The target was a protein from Nocardia containing a resolvase/invertase-type recombinase catalytic domain, and the sequence used may represent one domain of it.

Target sequence: MTTFTPVLSASAPYPRAADPIPCAAEHPLPPDALVGRGPQAVVVGLIRPDLHSCRTQAIASAITPAEDHAIRTTAARHRWRVADIAHFPPEGDDTTTDPVDYLLHRVRKWRADAVMVPARTYLTDRWGRDCLEIVRTVCAVVTLSPTRLWPRTAEGAPLSAGAVL

The binder was a helical minibinder of 74 residues.

Starting sequence: SPKKSKKFLKKMIRKLKKYNKMFSKSPKLDKKEKEHIKRGLRLLKQTAKEDGASKKDMKELEKLMRRFLKAMDN

This is the structural model for those sequences.
Amino acid sequence: MTTFTPVLSASAPYPRAADPIPCAAEHPLPPDALVGRGPQAVVVGLIRPDLHSCRTQAIASAITPAEDHAIRTTAARHRWRVADIAHFPPEGDDTTTDPVDYLLHRVRKWRADAVMVPARTYLTDRWGRDCLEIVRTVCAVVTLSPTRLWPRTAEGAPLSAGAVL
Amino acid sequence: SPKKSKKFLKKMIRKLKKYNKMFSKSPKLDKKEKEHIKRGLRLLKQTAKEDGASKKDMKELEKLMRRFLKAMDN
Repeated sequence: MTTFTPVLSASAPYPRAADPIPCAAEHPLPPDALVGRGPQAVVVGLIRPDLHSCRTQAIASAITPAEDHAIRTTAARHRWRVADIAHFPPEGDDTTTDPVDYLLHRVRKWRADAVMVPARTYLTDRWGRDCLEIVRTVCAVVTLSPTRLWPRTAEGAPLSAGAVL
Repeated sequence: SPKKSKKFLKKMIRKLKKYNKMFSKSPKLDKKEKEHIKRGLRLLKQTAKEDGASKKDMKELEKLMRRFLKAMDN
């Protein structure tokens, strides 16, 4: 697999990225696109069984494992460590009613450098709000369909000023 | 690993064959349900290709996916 010449080299100050970086299989992520706090970037995944209706439950038994496998395989290809793949809602505990709050709790627990989700719509809260920019104030976001990297926004940006974190 | 990825794909193909029979009897899915399933199946296909699945396994997967998509659109 050939790496891009990174714009965000380790020897230069890290510029704030304005747009997502495509990460399709034919166009792999640059090796320094996801900068971890430690020697290896840490990611957490989010899978949303609640998006399946009772009528689609049978096919969900193939889709959910495929999502898990895709997260793990993509992370392995980039040598990211998968600390956790969260399934919303959690079994046996209904104190958390929002999938984005649940995800952010897991991000803080594992000090994740990025979240990985099958699609951007998995970052939709219980009111239907797209929370990509809220999550980006805390960590990077990787979607798989389409394959995209959304870098973490800088602290103090207008988006971070509105974050509930 | 190539071995684990091949075993995973074969397991998924077997599951899809089983559920295709259950699904072919006129499921009435709304647009949101259909798009969710379509996205999941496309992700399975994309991942299998990236994992280096054999041409035989890819043809079988594509055949099953086509049947599912057709059944959902009836």

The site on the target was largely helical, running from Leu51 to Arg77, with a neighboring patch that included Pro118, Ala119, Tyr122, Leu144 and Ser145. All structures and binding effects were computed, not measured, and may be mistaken. Every swap was made in the binder, starting from the running best.

## Round 1

In Glu33→Gln + Thr47→Tyr, the glutamate had formed a salt bridge with target Arg55, hydrogen-bonded to Ser53 and touched Thr56, while the threonine had rested on target Ala70. Set against the starting design, the variant was predicted to bind far less well. No reliable pose emerged. The lost charge, the bulky ring or both may have been responsible.

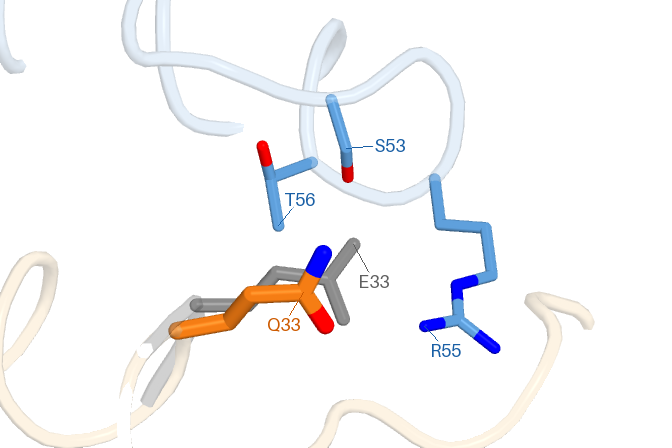
Glu33→Gln, overlaid on the earlier pose near target Ser53, Arg55 and Thr56, with the old side chain gray, the new one orange and target residues blue. Dashes in these pictures mark polar contacts in a single prediction; the text goes by what most predictions agree on, which may be fewer bonds.

## Round 2

Lys28→Asn + Asp30→Ser changed two loop residues that had only grazed target Arg55. With both present, the binder's predicted hold stayed about the same, and the pair was not kept. Asn28 still brushed the arginine and Ser30 made no lasting contact, suggesting that little had depended on either charge.

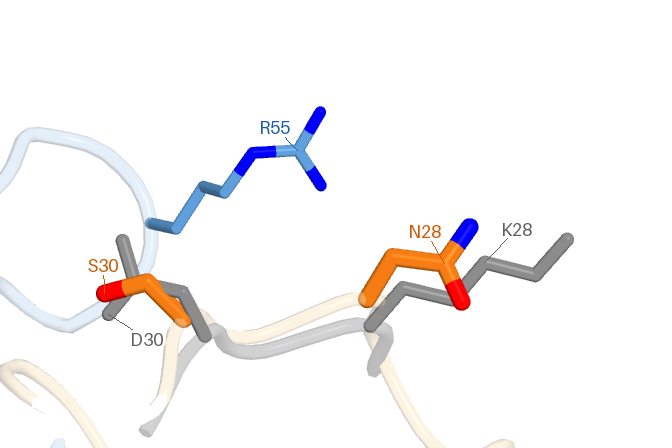
Lys28→Asn + Asp30→Ser near target Arg55.

## Round 3

Gln46→Met + Glu50→Ile altered the second helix, where the glutamine had hydrogen-bonded to target Thr147 and the Leu144 backbone, and the glutamate had paired with target Arg77. In a word, the prediction was better, and this became the running best. Met46 made only glancing contacts, whereas Ile50 lay against target Thr73 and Arg77. Nonpolar packing may have outweighed polar bonds that compete with water, though the swaps were not separated.

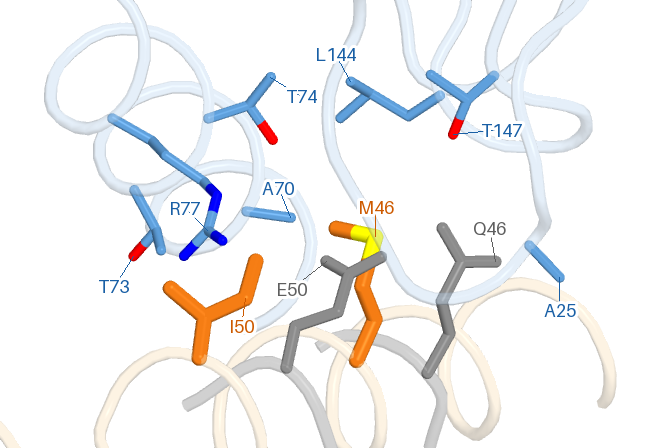
Gln46→Met + Glu50→Ile with target Thr73, Arg77, Leu144 and Thr147.

## Round 4

In Lys15→Asp + Leu16→Val, the lysine had hydrogen-bonded to the backbone of target Ser61 and leaned on Ala62, and the leucine had lightly touched target Ile59 and Ala62. The pair produced much weaker predicted binding. Asp15 kept the Ala62 contact but lost the hydrogen bond, and Val16 had no stable partner. Both replacements were shorter and less favorable in a helix, so either could have done the damage.

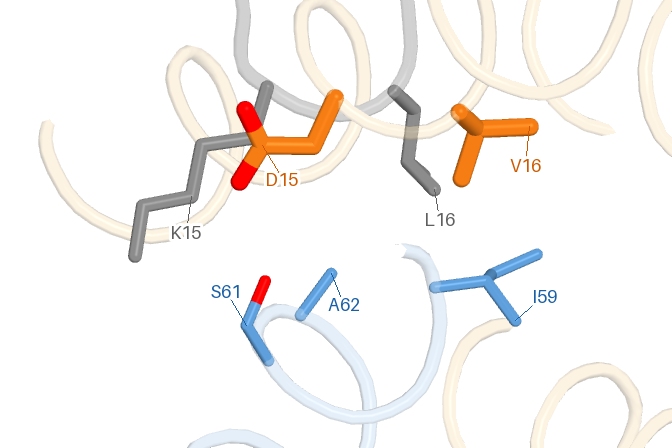
Lys15→Asp + Leu16→Val with target Ile59, Ser61 and Ala62.

## Round 5

Thr47→Ser removed a methyl group from a residue lying against target His69, Ala70 and Thr73. Modeling suggested that the binder gained affinity, and the swap was carried forward. Ser47 kept the Ala70 and Thr73 contacts. The helices probably met closely here, making the smaller side chain easier to accommodate.

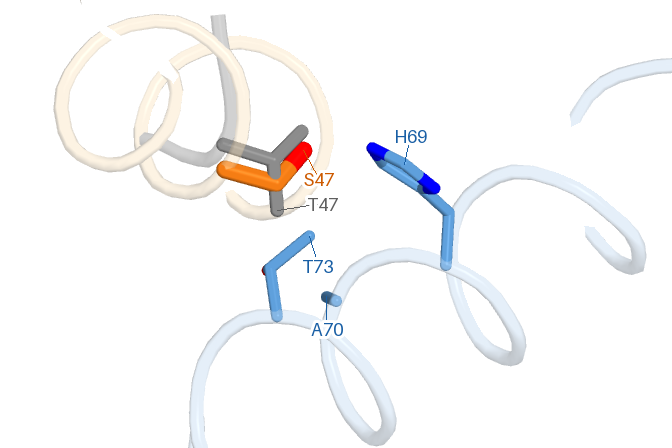
Thr47→Ser with target His69, Ala70 and Thr73.

## Round 6

Asp51→Glu lengthened a side chain that had hydrogen-bonded to target His69. Predicted binding stayed roughly put, and the aspartate was retained. Glu51 preserved the bond and added packing against target His69 and Thr73, so a carboxylate of either length apparently served.

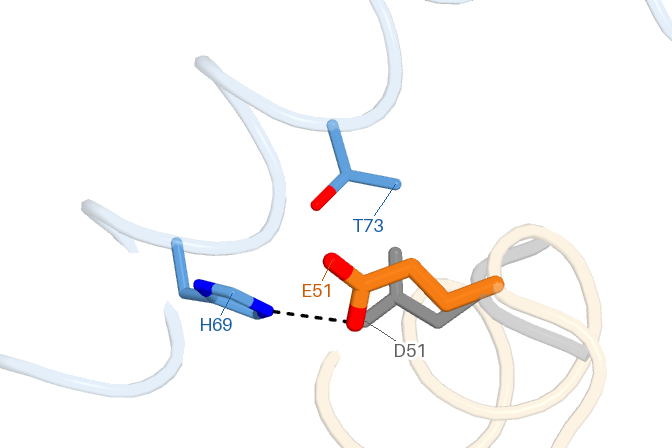
Asp51→Glu with target His69 and Thr73.

## Round 7

In Leu29→Glu + Leu41→Met, the loop leucine had sat against target Thr56, and the helical one had skimmed target Ile63. Compared with the running best, the variant's computed binding was far inferior. Glu29 only brushed target Arg55 and Thr56, Met41 made no persistent contact, and binder Ile37 lost Thr56. Either swap might have unsettled the nonpolar packing, and the added acid formed no salt bridge to compensate.

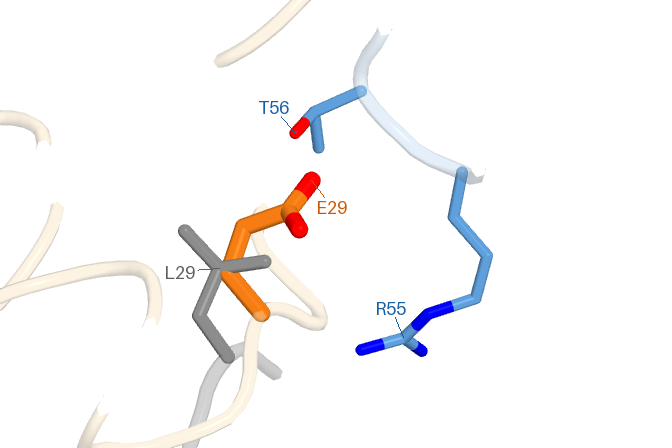
Leu29→Glu with target Arg55 and Thr56.

## Round 8

Met12→Gln replaced a first-helix residue that had covered target Ala62 and Pro65. With glutamine present, the modeled grip held about steady, and the swap was set aside. Gln12 made only light contacts, but binder Tyr19 gained hydrogen bonds to target Ser61 and the Ala58 backbone. The similar length of the two side chains may have made the exchange tolerable.

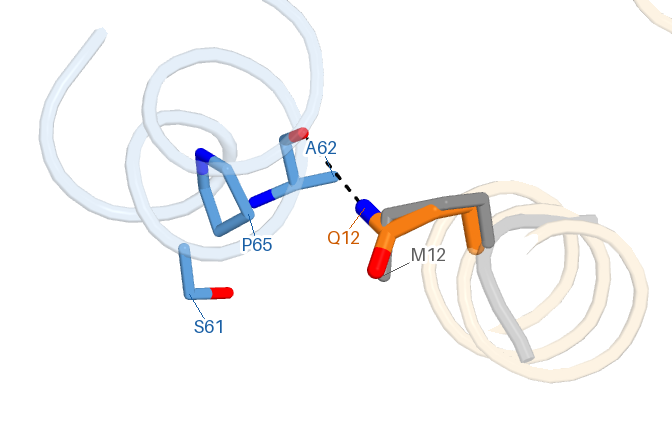
Met12→Gln with target Ser61, Ala62 and Pro65.

## Round 9

Ser47→His placed a ring where serine had met target Ala70 and Thr73. The computed verdict was far worse. His47 touched Ala70 and hydrogen-bonded to Thr73, but binder His36 lost its bond to target Tyr122, and binder Arg39 lost target Pro118 and Ser145. Bulk probably displaced the helix, consistent with serine's advantage over threonine and with the tyrosine-containing variant of round 1.

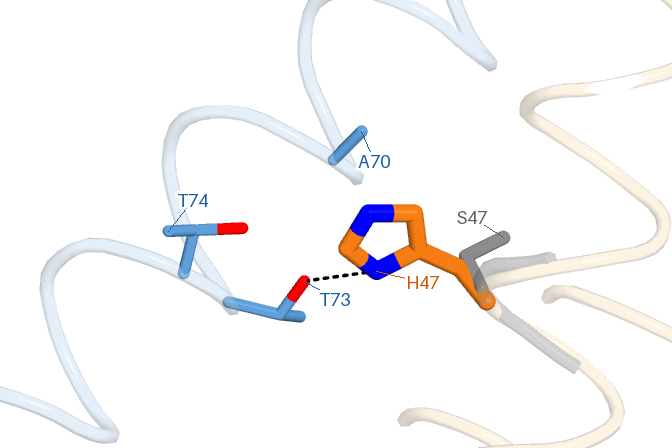
Ser47→His with target Ala70, Thr73 and Thr74, the old binder overlaid on the new pose.

## Round 10

Leu16→Gly removed a side chain that had rested on target Ile59. The result was sharply weaker predicted binding. Gly16 made no lasting contact, and binder Lys15 lost both target Ser61 and Ala62. Lost packing and a more flexible helix were plausible causes, in keeping with round 4, where this leucine was also shortened.

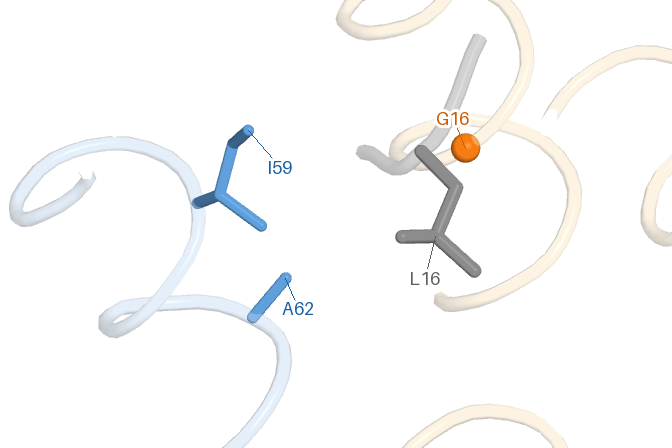
Leu16→Gly with target Ile59 and Ala62.

## Round 11

Met12→Ala truncated the residue spanning target Ala62 and Pro65. Modeling indicated that the binder lost affinity. Ala12 no longer engaged the target. Since glutamine had been tolerated, reach seemed to matter more here than a strictly nonpolar side chain.

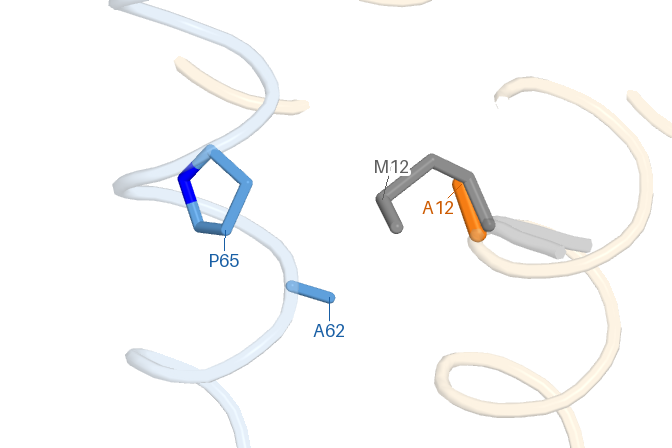
Met12→Ala with target Ala62 and Pro65.

## Round 12

In Arg42→Gln + Leu43→Met, the arginine had lacked a regular partner, while the leucine had nestled against target Glu67, Pro118 and Leu144. Predicted binding went down. Gln42 remained unengaged, and Met43 kept all of the leucine's partners and added target Ala70. The contacts did not explain the decline.

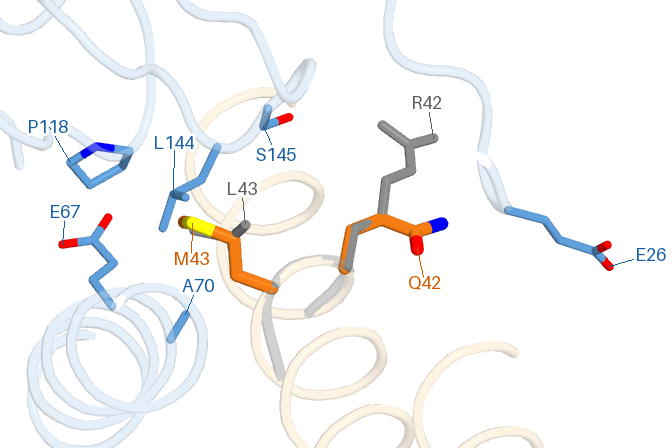
Arg42→Gln + Leu43→Met with target Glu67, Ala70, Pro118 and Leu144.

## Round 13

In Lys28→Asn + Phe68→Leu, the lysine had grazed target Arg55, and the third-helix phenylalanine had contacted target Ile59. The variant's predicted binding was superior to that of the running best, which it replaced. Asn28 hydrogen-bonded to Arg55 through the backbone, while Leu68 made no sustained target contact. The new bond or easier packing with a smaller residue may have helped. Neither swap was tested alone, and Asn28 had brought no gain alongside Ser30 in round 2.

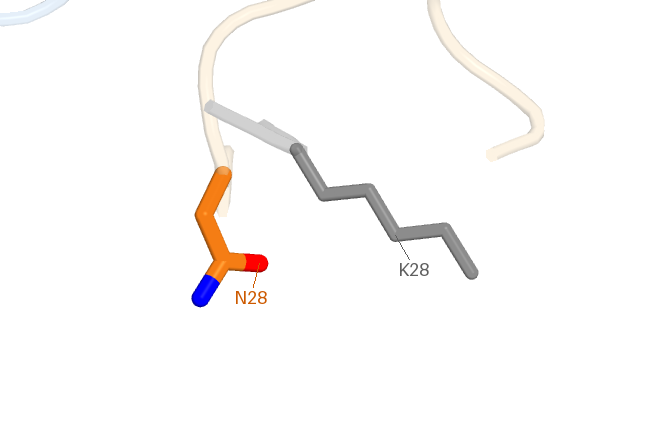
Lys28→Asn, with no target residue near enough to be drawn.

## Round 14

Leu43→Lys introduced a charge where leucine had fitted against target Pro118 and Leu144. With lysine there, the predicted hold loosened greatly. The complex could not be modeled with confidence. Burying a charge against these nonpolar residues was probably costly, even with target Glu67 nearby.

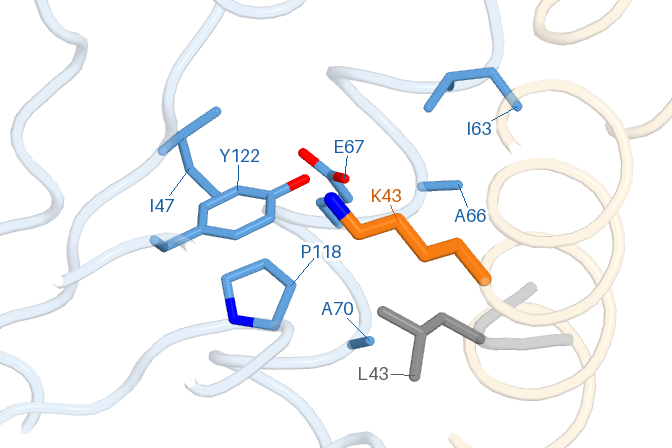
Leu43→Lys, overlaid on the earlier pose among target Ile63, Glu67, Pro118 and Tyr122.

## Round 15

Pro27→Tyr + Leu43→Phe exchanged a loop proline that had brushed target Arg55 and the leucine adjoining target Pro118 and Leu144. In short, the prediction was much worse. Again, no dependable pose was found. Phenylalanine may have been too large for the space, although losing the proline could also have disturbed the loop.

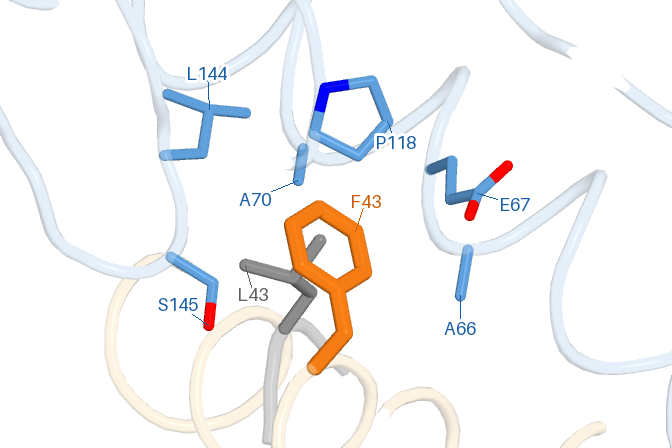
Leu43→Phe with target Glu67, Ala70, Pro118 and Leu144.

## Round 16

In Phe23→Met + Leu43→Ile, the phenylalanine had lain on target Ala58, and the leucine on target Pro118 and Leu144. Together the swaps produced far weaker computed binding. The binder adopted a different pose, with Ile43 against target Leu104, Ile134, Thr137 and Pro158, and Met23 unengaged. Isoleucine's branch close to the backbone may have fitted the original site poorly, but the lost aromatic ring could have contributed.

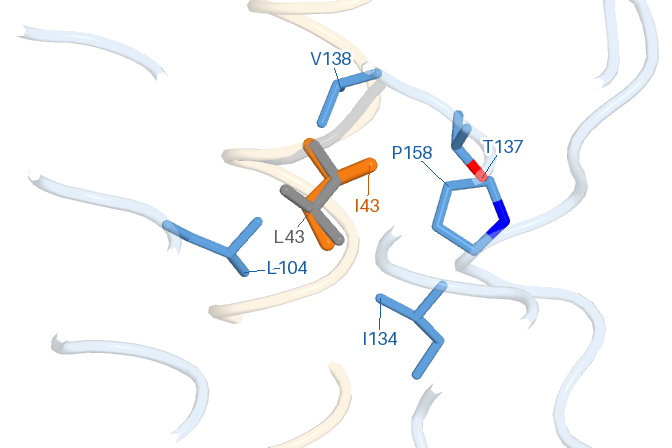
Leu43→Ile with target Leu104, Ile134, Thr137 and Pro158, the old binder overlaid on the new pose.

## Round 17

His36→Asp replaced a ring that had lain against target Leu51 and His52 and hydrogen-bonded to Tyr122. According to the modeling, the binder lost affinity. Asp36 retained only the His52 contact. The short, charged side chain seemingly could not supply the ring's combination of packing and hydrogen bonding.

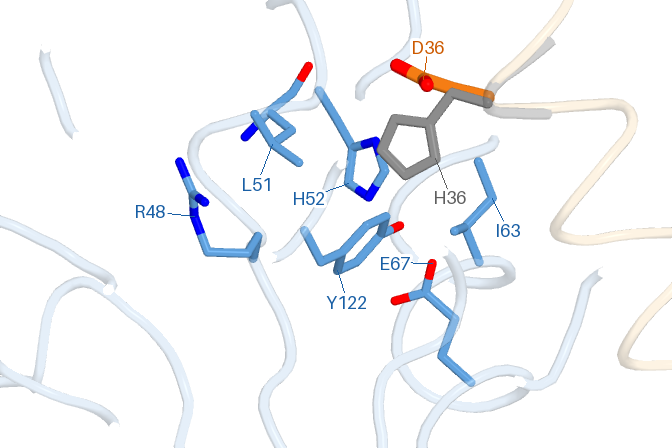
His36→Asp with target Leu51, His52 and Tyr122.

## Round 18

In Met46→Gln + Leu69→Ile, the methionine had lightly touched target Ala70, Thr74 and Leu144, and the leucine had made no regular target contact. Predicted binding was about level, and the running best stood. The restored Gln46 merely skimmed target Leu144 and Thr147, and Ile69 remained uninvolved. This hinted, without proving it, that Ile50 had mattered more than Met46 in round 3.

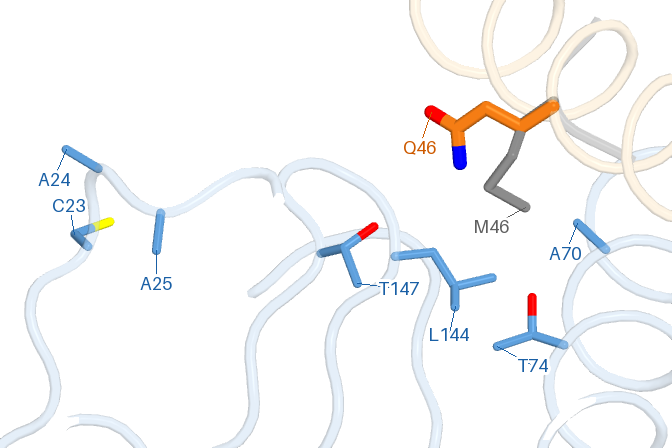
Met46→Gln with target Ala70, Thr74, Leu144 and Thr147.

## Final design

The best design overall came from round 13 and carried Lys28→Asn + Gln46→Met + Thr47→Ser + Glu50→Ile + Phe68→Leu. It was predicted to bind far better than the starting design, with a confidently modeled interface.

Final sequence: SPKKSKKFLKKMIRKLKKYNKMFSKSPNLDKKEKEHIKRGLRLLKMSAKIDGASKKDMKELEKLMRRLLKAMDN

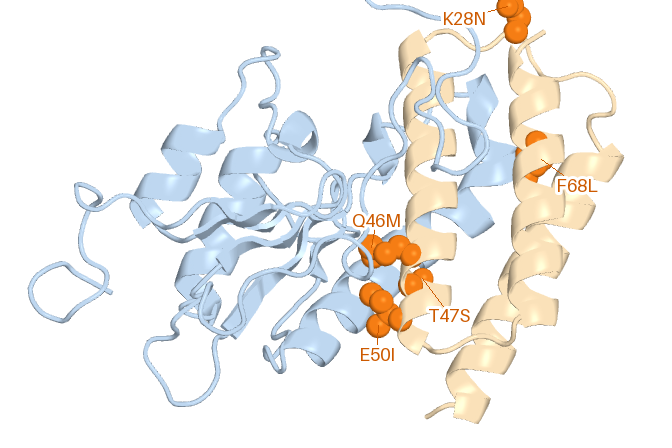
The final complex, with the target pale blue, the binder pale orange and side chains differing from the start as orange spheres.

## What the predictions favored

On the binder's second helix, the predictions favored leucine at position 43, against target Pro118 and Leu144. Every variant replacing it fared worse, although only lysine was tried alone. They also favored a small residue at 47, facing target Ala70 and Thr73, and histidine over aspartate at 36, beside target Leu51, His52 and Tyr122. Isoleucine at 50, against target Thr73 and Arg77, was part of a favorable pair, and either acid at 51 suited target His69. Binder Glu33 supplied a salt bridge to target Arg55 but was never tested in isolation.

On the first helix, the predictions favored a long side chain at binder position 12, over target Ala62 and Pro65, and leucine at 16, against target Ile59, with Lys15 alongside reaching the target's Ser61 backbone. The clearest changes to avoid were bulk at binder position 47, a lysine's charge at 43, and truncation at 12 or 16.